The target is a DUF1883 domain-containing protein.

Target sequence: MSEKSFVEYAWDFLERGSVLVVTLSGPANLRLMDPENFAAYQDGEQHKFHGGLARRAPYRIKVPRSGPWYLAIDLDGLGTRGVRHSVDVQEPVKFEP

Starting antibody Fv, numbered sequentially along each chain: VH: QVQLQESGPGLVKPSETLSLTCTVSGFLRDNAQYHWVRQAPGKGLEWLGVILPDGLYNYNTPFTSRLTISVDTSKNQFSLKLSSVTAADTAVYYCARATRRKDVHWGQGTLVTVSS VL: EIVLTQSPDFQSVTPKEKVTITCRASQSVSSFLHWYQQKPDQSPKLLIKHTSELESGIPSRFSGSGSGTDFTLTINSLEAEDAATYYCQQSQNHPQTFGQGTKLEIK

In silico complex, binder last:
């Protein structure tokens, strides 16, 4: 199993429709994964994720279903180094009758 | 067992740059995160920042403008530079390695005194 | 920033008694809460990771529990060597943060 260099943000629970607001100083891969896919990602195996290549501007990822989630940030396949990262969580927008 | 050793000047003058190096036995592992933490005399632990071998990093908010953490994978080292120091920056500085969901290892710490 | 508040700040304890230290987070840290022990002039030593996972080589009298915002470190049957300062630490968010510490002394 290959080791992977990545930053992990993890939540035991995120409500469906929450928005992860990721601030970056440069390009990075963002991968929002459930526990099964995160385990596969760590092992270098095929995995499913939400997100993708992001730029320095805030990147927003909507949480597709309630439950535990992992966000991995990595520079794999990118020629960049020295990327600052931070993540904020915004609660779902709720519609009232 | 991985060992971490902090090195650098123990005395730094106000307004100058504090510079420390952490040497890691073996190699810098891709699945590890490399941290700097400090502790002022008689006070609690203060997280300064983290860097990964590929260059992903984050710094504690008060230090954003003064702190630089760098990694040199060819020398198995990561470093700390803190500019414009004052007496408030006097502390024991620790380097640490956190292996994802497994181990954490700390250096012995090095006291840096900021004084004229 | 997630603030971790420990209670108590200081406790003087008789050997063989049970000790409980609490850590409260200003917002949820899920299970990403860890406990360290630090003796004078030593580096911090990890005791408990991810709320309740005992670190290799740590005596079984140490245990951790809790979730979300409320966490507890328990020492069952305190030993003299347990006199130290204890810190909680969260790794849920950056910046990572430590509690202010709890100093345990032996009566």
């Amino acid at each position: 199993m290959s080791e992977k260099s990545f930053v992990e943000y993890a939540w035991d629970f995120l409500e469906r429709g929450s928005v992860l607001v990721v601030t970056l100083s440069g390009p990075a891969n963002l991968r929002l994964m459930d526990p099964e896919n995160f385990a596969a990602y760590q092992d270098g195996e095929q995995h499913k994720f939400h997100g993708g290549l992001a730029r320095r501007a805030p990147y927003r990822i909507k949480v597709p279903r309630s439950g535990p989630w992992y966000l991995a940030i990595d520079l794999d396949g990118l020629g960049t180094r020295g990327v600052r990262h931070s993540v904020d969580v915004q609660e779902p927008v709720k519609f009232e009758p | 067992q991985v060992q971490l050793q902090e090195s650098g000047p123990g005395l730094v003058k106000p307004s100058e740059t504090l510079s420390l190096t952490c040497t890691v036995s073996g190699f810098l592992r891709d699945n590890a995160q490399y941290h700097w933490v400090r502790q002022a005399p008689g006070k609690g632990l203060e997280w300064l920042g983290v860097i990964l071998p590929d260059g992903l990093y984050n710094y504690n908010t008060p230090f954003t403008s003064r702190l630089t953490i760098s990694v040199d994978t060819s020398k198995n080292q990561f470093s700390l530079k803190l500019s414009s120091v004052t007496a408030a920056d006097t502390a024991v500085y620790y380097c640490a390695r956190a292996t994802r969901r497994k181990d954490v290892h700390w250096g012995q710490g090095t006291l840096v005194t900021v004084s004229s | 920033e997630i603030v971790l508040t420990q209670s108590p700040d200081f406790q003087s304890v008789t050997p063989k008694e049970k000790v409980t230290i609490t850590c409260r987070a200003s917002q949820s840290v899920s299970s990403f809460l860890h406990w360290y022990q630090q003796k004078p002039d030593q580096s911090p030593k990890l005791l408990i990771k991810h709320t309740s996972e005992l670190e290799s080589g740590i005596p079984s009298r140490f245990s951790g529990s809790g979730s979300g915002t409320d966490f507890t470190l328990t020492i069952n049957s305190l030993e003299a060597e347990d006199a130290a300062t204890y810190y909680c630490q969260q790794s849920q968010n950056h910046p990572q943060t430590f509690g202010q510490g709890t100093k345990l002394e032996i009566k």

All structures and binding outcomes here are in silico predictions, based on a model's assessment of the interface rather than on measurement.

## Candidate 1

Heavy-chain R29K + Y57F performs about as well in silico as the starting design, which remains the reference, the best design so far. In CDR-H1, R29 forms a salt bridge with target E3, whereas lysine only grazes it, so that ion pair appears dispensable.

In CDR-H2, F57 packs against target G82, V83 and R84 just as tyrosine does, and keeps the backbone hydrogen bonds to V83 and H85. None of these contacts needs the tyrosine hydroxyl.

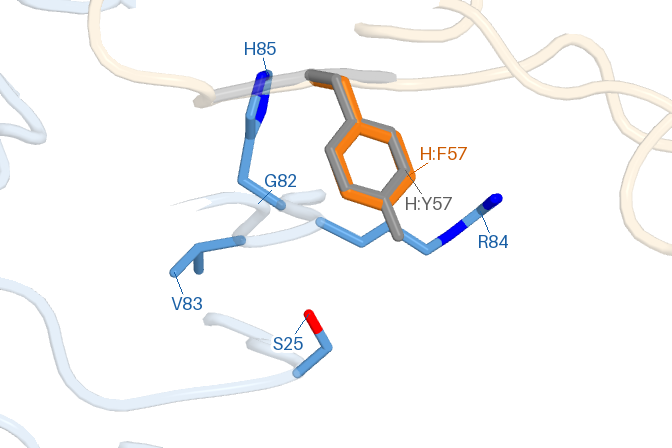
Heavy-chain Y57F beside target G82, V83, R84 and H85, with the old side chain gray, the new one orange and target residues blue. Dashes in these pictures mark polar contacts in a single prediction; some don't hold up in repeat predictions, and the text doesn't count them.

## Candidate 2

Heavy-chain R100K + light-chain S30T underperforms the reference by a wide margin in silico. In the reference, R100 of CDR-H3 forms a salt bridge with target E8, packs against F6 and hydrogen-bonds to its backbone, while S30 of CDR-L1 rests against target D12. The variant cannot be placed reliably. Lysine keeps the charge but lacks arginine's flat, multi-donor guanidinium group, a plausible cost, although the threonine may also contribute.

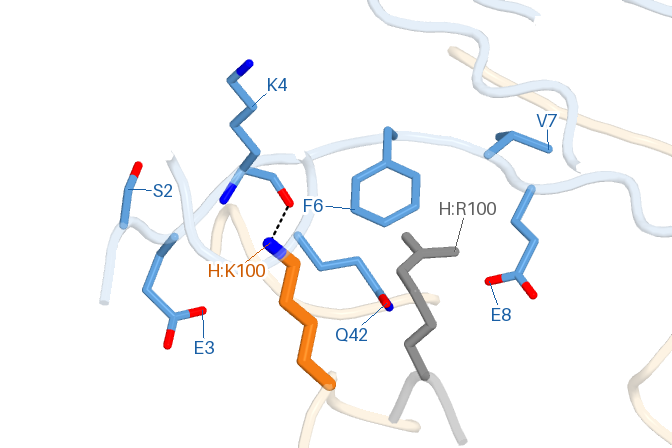
Heavy-chain R100K with target residues including F6, E8 and Q42.

## Candidate 3

With heavy-chain N31K + light-chain S31F, the design strongly underperforms in silico. Heavy-chain N31 lies against target E3, and light-chain S31 hydrogen-bonds through its backbone to target D12. Lysine near a glutamate looks attractive, but no dependable pose emerges. A bulky hydrophobic ring may suit the surroundings of D12 poorly, though the two effects cannot be separated.

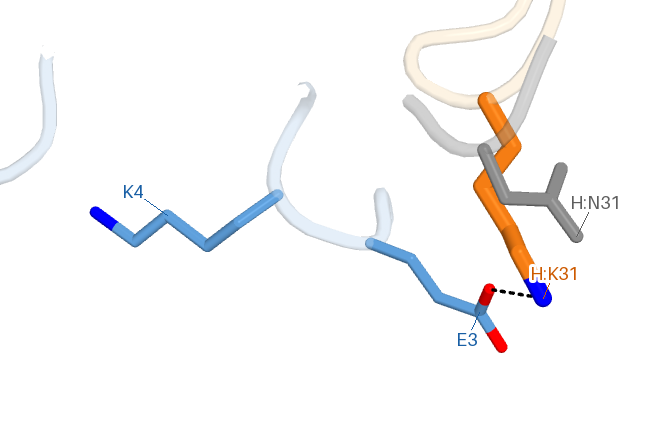
Heavy-chain N31K near target E3 and K4.

## Candidate 4

Heavy-chain L56Y + light-chain S31T greatly underperforms in silico. L56 of CDR-H2 nestles among target V7, I73, L75, V83 and H85, a largely hydrophobic patch. The variant's pose is uncertain, but a longer, rigid ring with a polar tip may not fit there. Threonine could in principle preserve the backbone bond from light-chain S31 to target D12, making it the less likely cause.

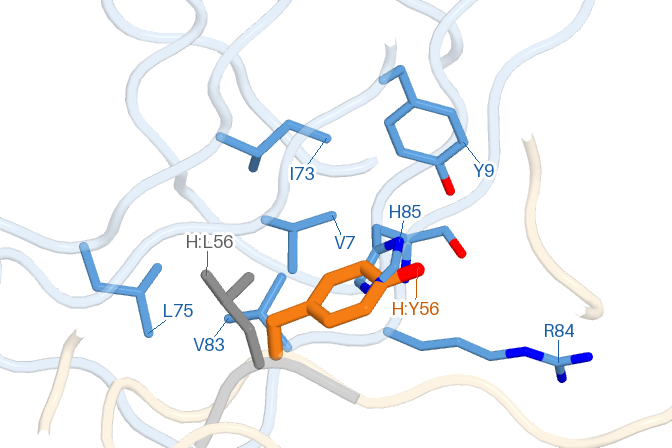
Heavy-chain L56Y overlaid on the reference pose, among target V7, I73, L75, V83 and H85.

## Candidate 5

Heavy-chain D54G + L56G also underperforms heavily in silico, and the model finds no convincing arrangement for it. In the reference, heavy-chain D54 hydrogen-bonds to target S5 and packs against S5 and L75. The glycines remove both that side chain and the leucine that fills the hydrophobic patch. Lost packing and a more flexible CDR-H2 are both reasonable explanations.

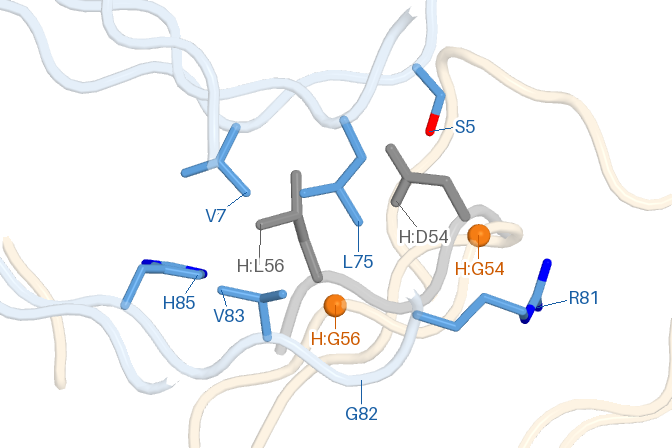
Heavy-chain D54G + L56G laid onto the reference pose, with target S5, V7, L75, V83 and H85.

## Candidate 6

Heavy-chain N31Y + L52V roughly matches the reference in silico and is not kept. Tyrosine lies against target E3 as asparagine does. Heavy-chain L52 contacts target F6 and V7, while the shorter valine reaches only V7. Elsewhere, light-chain N93 gains a hydrogen bond to the backbone of target V87. Both substituted positions seem to allow some change in size.

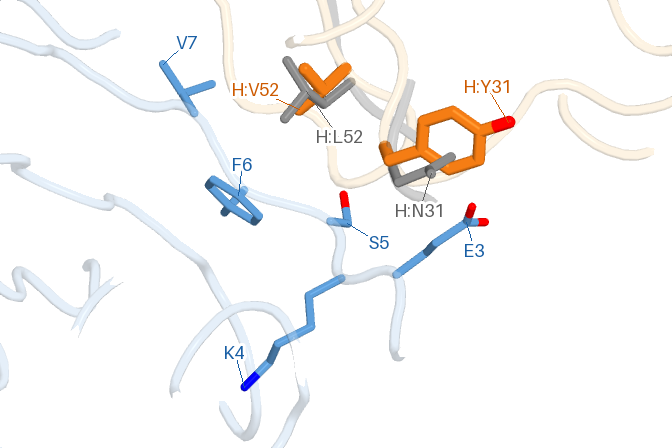
Heavy-chain N31Y + L52V along target E3 to V7.

## Candidate 7

The pair heavy-chain D30S + R100L underperforms severely in silico. D30 of CDR-H1 packs against target E3 and S5 and shares a backbone hydrogen bond with S5, a bond that serine could also make. Leucine, however, cannot reproduce the arginine's salt bridge to target E8. That is the likelier loss, though there is no trustworthy pose to confirm it.

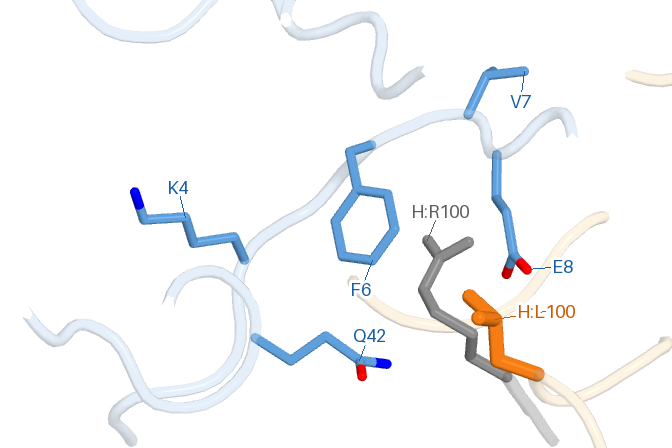
Heavy-chain R100L with target K4, F6, V7, E8 and Q42.

## Candidate 8

Heavy-chain D54N + N58G sharply underperforms in silico, and its placement is unresolved. In the reference, heavy-chain D54 bonds to target S5, and heavy-chain N58 to the backbone of target H85. Asparagine at 54 can still form hydrogen bonds, but glycine at 58 has no side chain to do so and may loosen CDR-H2. Either substitution could be responsible.

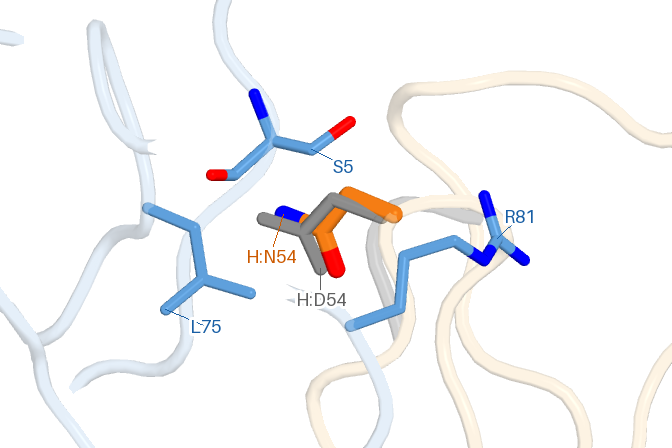
Heavy-chain D54N near target S5, L75 and R81.

## Candidate 9

Heavy-chain D30T + R100T underperforms by a large margin in silico, again without a reliable pose. Threonine at 30 adds branching next to the backbone bond with target S5. At 100 it is short and neutral, unable to form an ion pair with target E8. Three different replacements now implicate the arginine, although each comes with a second substitution.

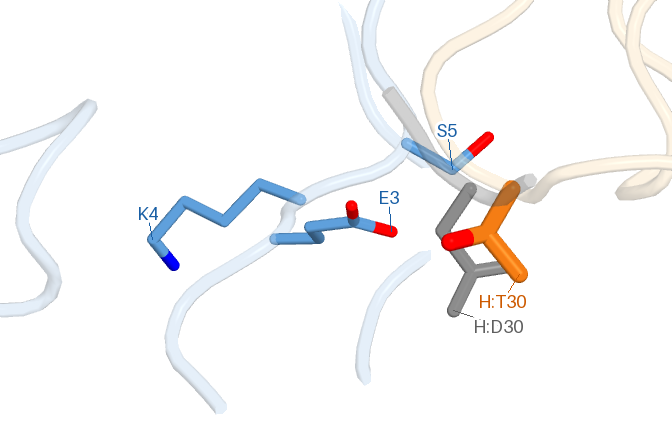
Heavy-chain D30T beside target E3, K4 and S5.

## Candidate 10

Heavy-chain D54S + light-chain N93I outperforms the reference in silico and takes its place. Serine gives up the aspartate's hydrogen bond to target S5 and only brushes S5, L75 and R81. In CDR-L3, isoleucine makes marginal contact with target Y9 and V87, as asparagine does. Heavy-chain D30 gains a hydrogen bond to target S5, while heavy-chain R100 loses its bond to the backbone of target F6. These contacts do not readily explain the gain.

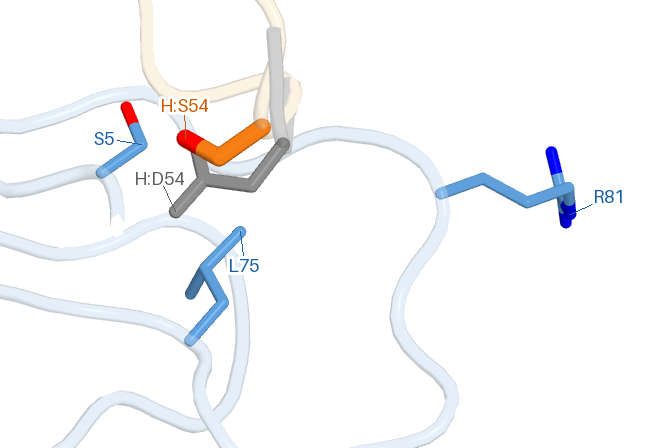
Heavy-chain D54S near target S5, L75 and R81.

## Candidate 11

Adding heavy-chain G55E + light-chain H94F gives a design that outperforms in silico, and both substitutions carry forward. Glycine offers only a backbone hydrogen bond with target V83. Glutamate keeps it, packs against target R81 with a salt bridge, and adds hydrogen bonds to the backbone of G82.

In CDR-L3, H94 contacts only target Y9 in the reference, whereas phenylalanine reaches V7, Y9 and H85. Charge complementarity and broader nonpolar packing may both help.

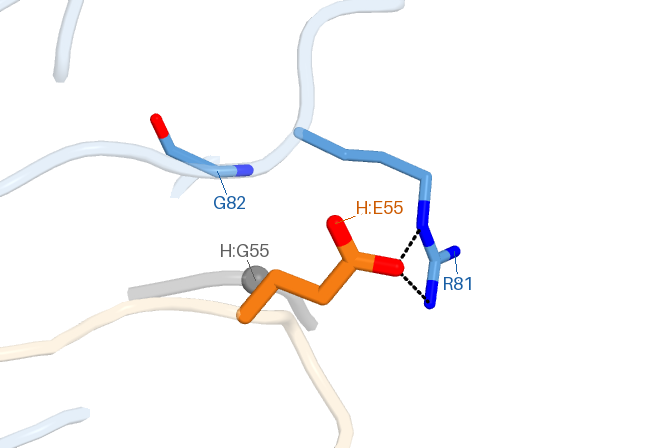
Heavy-chain G55E beside target R81 and G82.

## Candidate 12

Heavy-chain Y57F + light-chain F94Y comes out about level in silico, so the reference stands. Heavy-chain F57 again preserves the tyrosine's contacts along target G82 to H85. Light-chain Y94 keeps target Y9 and H85 but loses V7. Both sites appear to accept either ring.

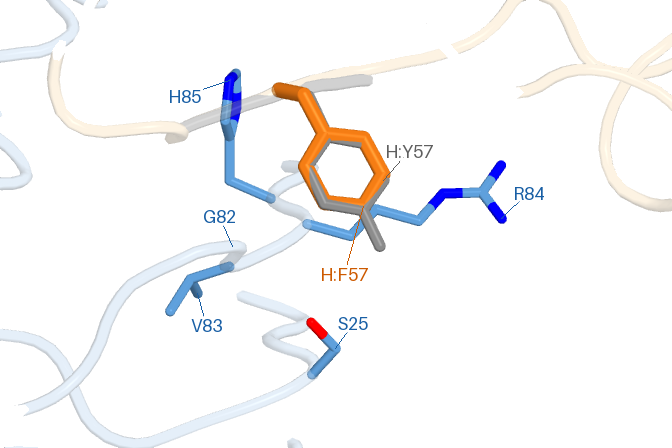
Heavy-chain Y57F with target S25 and G82 to H85.

## Candidate 13

Heavy-chain R100K + light-chain S31T underperforms the reference in silico. Here the arginine packs against target E8 and F38 and forms a salt bridge with E8, while lysine only skims E8 and Q42. Light-chain T31 retains serine's hydrogen bonds to target D12. The loss therefore probably lies with the lysine, suggesting that positive charge alone is not enough.

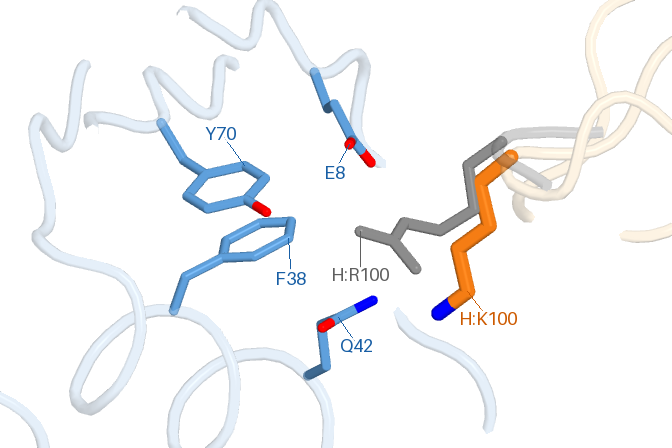
Heavy-chain R100K with target E8, F38, Q42 and Y70.

## Candidate 14

Heavy-chain D30S + light-chain Q92S outperforms in silico and becomes the reference. Heavy-chain S30 keeps a backbone hydrogen bond to target S5, but sheds aspartate's packing there and its bond to target S2. Light-chain S92 retains glutamine's hydrogen bond to the backbone of target A10 and adds one between the two backbones, perhaps because a smaller residue lets CDR-L3 approach more closely.

Meanwhile, target D12 switches hydrogen-bond partner from light-chain S31 to S28, and heavy-chain N58 gains packing against target H85. Neither substitution can be credited alone.

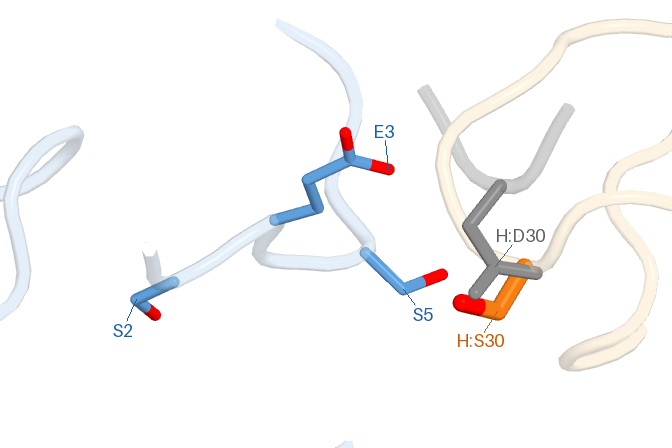
Heavy-chain D30S near target S2, E3 and S5.

## Candidate 15

With heavy-chain E55G + D103M, the design greatly underperforms in silico. Glycine keeps the backbone bond with target V83 but loses glutamate's contacts with R81 and G82. Neither residue at heavy-chain 103 contacts the target consistently, yet CDR-H3 changes its interactions: R100 loses its salt bridge to target E8 and its hydrogen bond to Q42, and heavy-chain R101 pairs with E8 instead. An indirect effect on this loop may compound the loss of the glutamate.

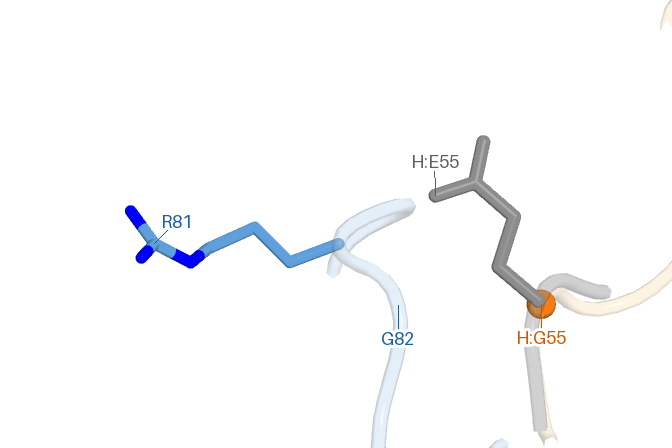
Heavy-chain E55G beside target R81 and G82.

## Candidate 16

Light-chain F32L + S92Y underperforms heavily in silico. F32 of CDR-L1 packs against target A10 and Y70, whereas leucine scarcely reaches A10. Tyrosine at 92 packs against and hydrogen-bonds to target W11, but forfeits serine's bonds to the A10 backbone. The new contacts, which also include a bond from light-chain S30 to target D12, apparently fail to offset the losses around A10.

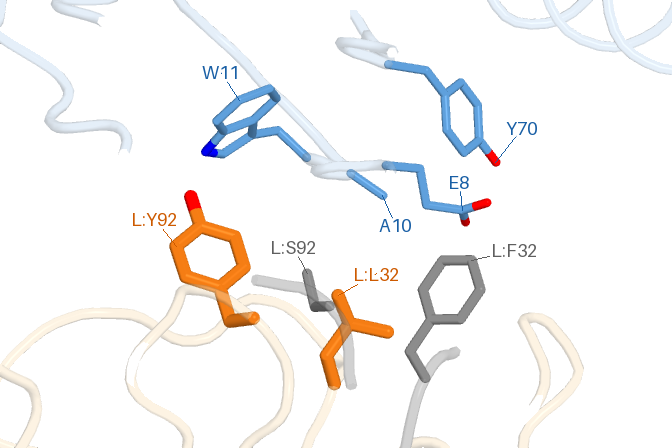
Light-chain F32L + S92Y with target E8, A10, W11 and Y70.

## Candidate 17

Heavy-chain R29Y + L56R strongly underperforms in silico and yields no credible pose. Heavy-chain R29 has only a glancing contact with target E3, so it seems to have little to lose. Arginine at 56 would bring a long, charged side chain into the patch formed by target V7, I73, L75, V83 and H85, which is the more probable cause.

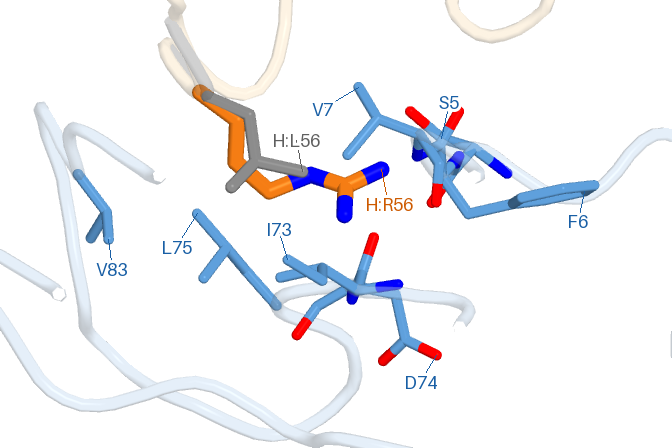
Heavy-chain L56R superimposed on the reference pose, among target V7, I73, L75 and V83.

## What the predictions favor

The best design overall is candidate 14, which far outperforms the start in silico and has a confidently predicted interface. It carries heavy-chain D30S + D54S + G55E and light-chain Q92S + N93I + H94F.

Its sequence: VH: QVQLQESGPGLVKPSETLSLTCTVSGFLRSNAQYHWVRQAPGKGLEWLGVILPSELYNYNTPFTSRLTISVDTSKNQFSLKLSSVTAADTAVYYCARATRRKDVHWGQGTLVTVSS VL: EIVLTQSPDFQSVTPKEKVTITCRASQSVSSFLHWYQQKPDQSPKLLIKHTSELESGIPSRFSGSGSGTDFTLTINSLEAEDAATYYCQQSSIFPQTFGQGTKLEIK

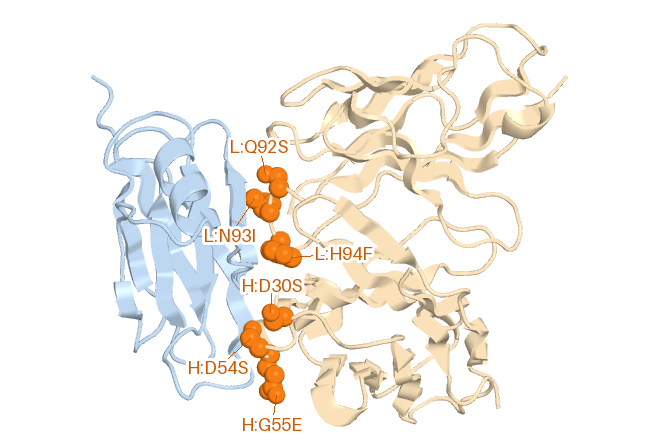
The whole complex, with the target pale blue, the binder pale orange and side chains that differ from the start as orange spheres.

Because the substitutions come in pairs, preferences at single positions are inferences. In CDR-H2, the predictions favor backbone pairing with the target strand from V83 to H85. Supporting it are heavy-chain E55 beside target R81, leucine at 56 in the hydrophobic patch, tyrosine or phenylalanine at 57, and probably asparagine at 58. In CDR-H3, they favor arginine at 100, facing target E8.

On the light chain, they favor aromatic rings at 32, against target A10 and Y70, and at 94, against target Y9 and H85. A small serine at 92 bonds to the backbone of target A10, and isoleucine at 93 packs against target Y9 and W11 in the best design. Serine also suits heavy-chain 30 and 54.

The predictions argue against glycine, tyrosine or arginine at heavy-chain 56, against replacing heavy-chain R100 even with lysine, against stripping CDR-H2 side chains down to glycine, and against trading the packing and backbone bonds at target A10 for a bulky side chain's contacts nearby.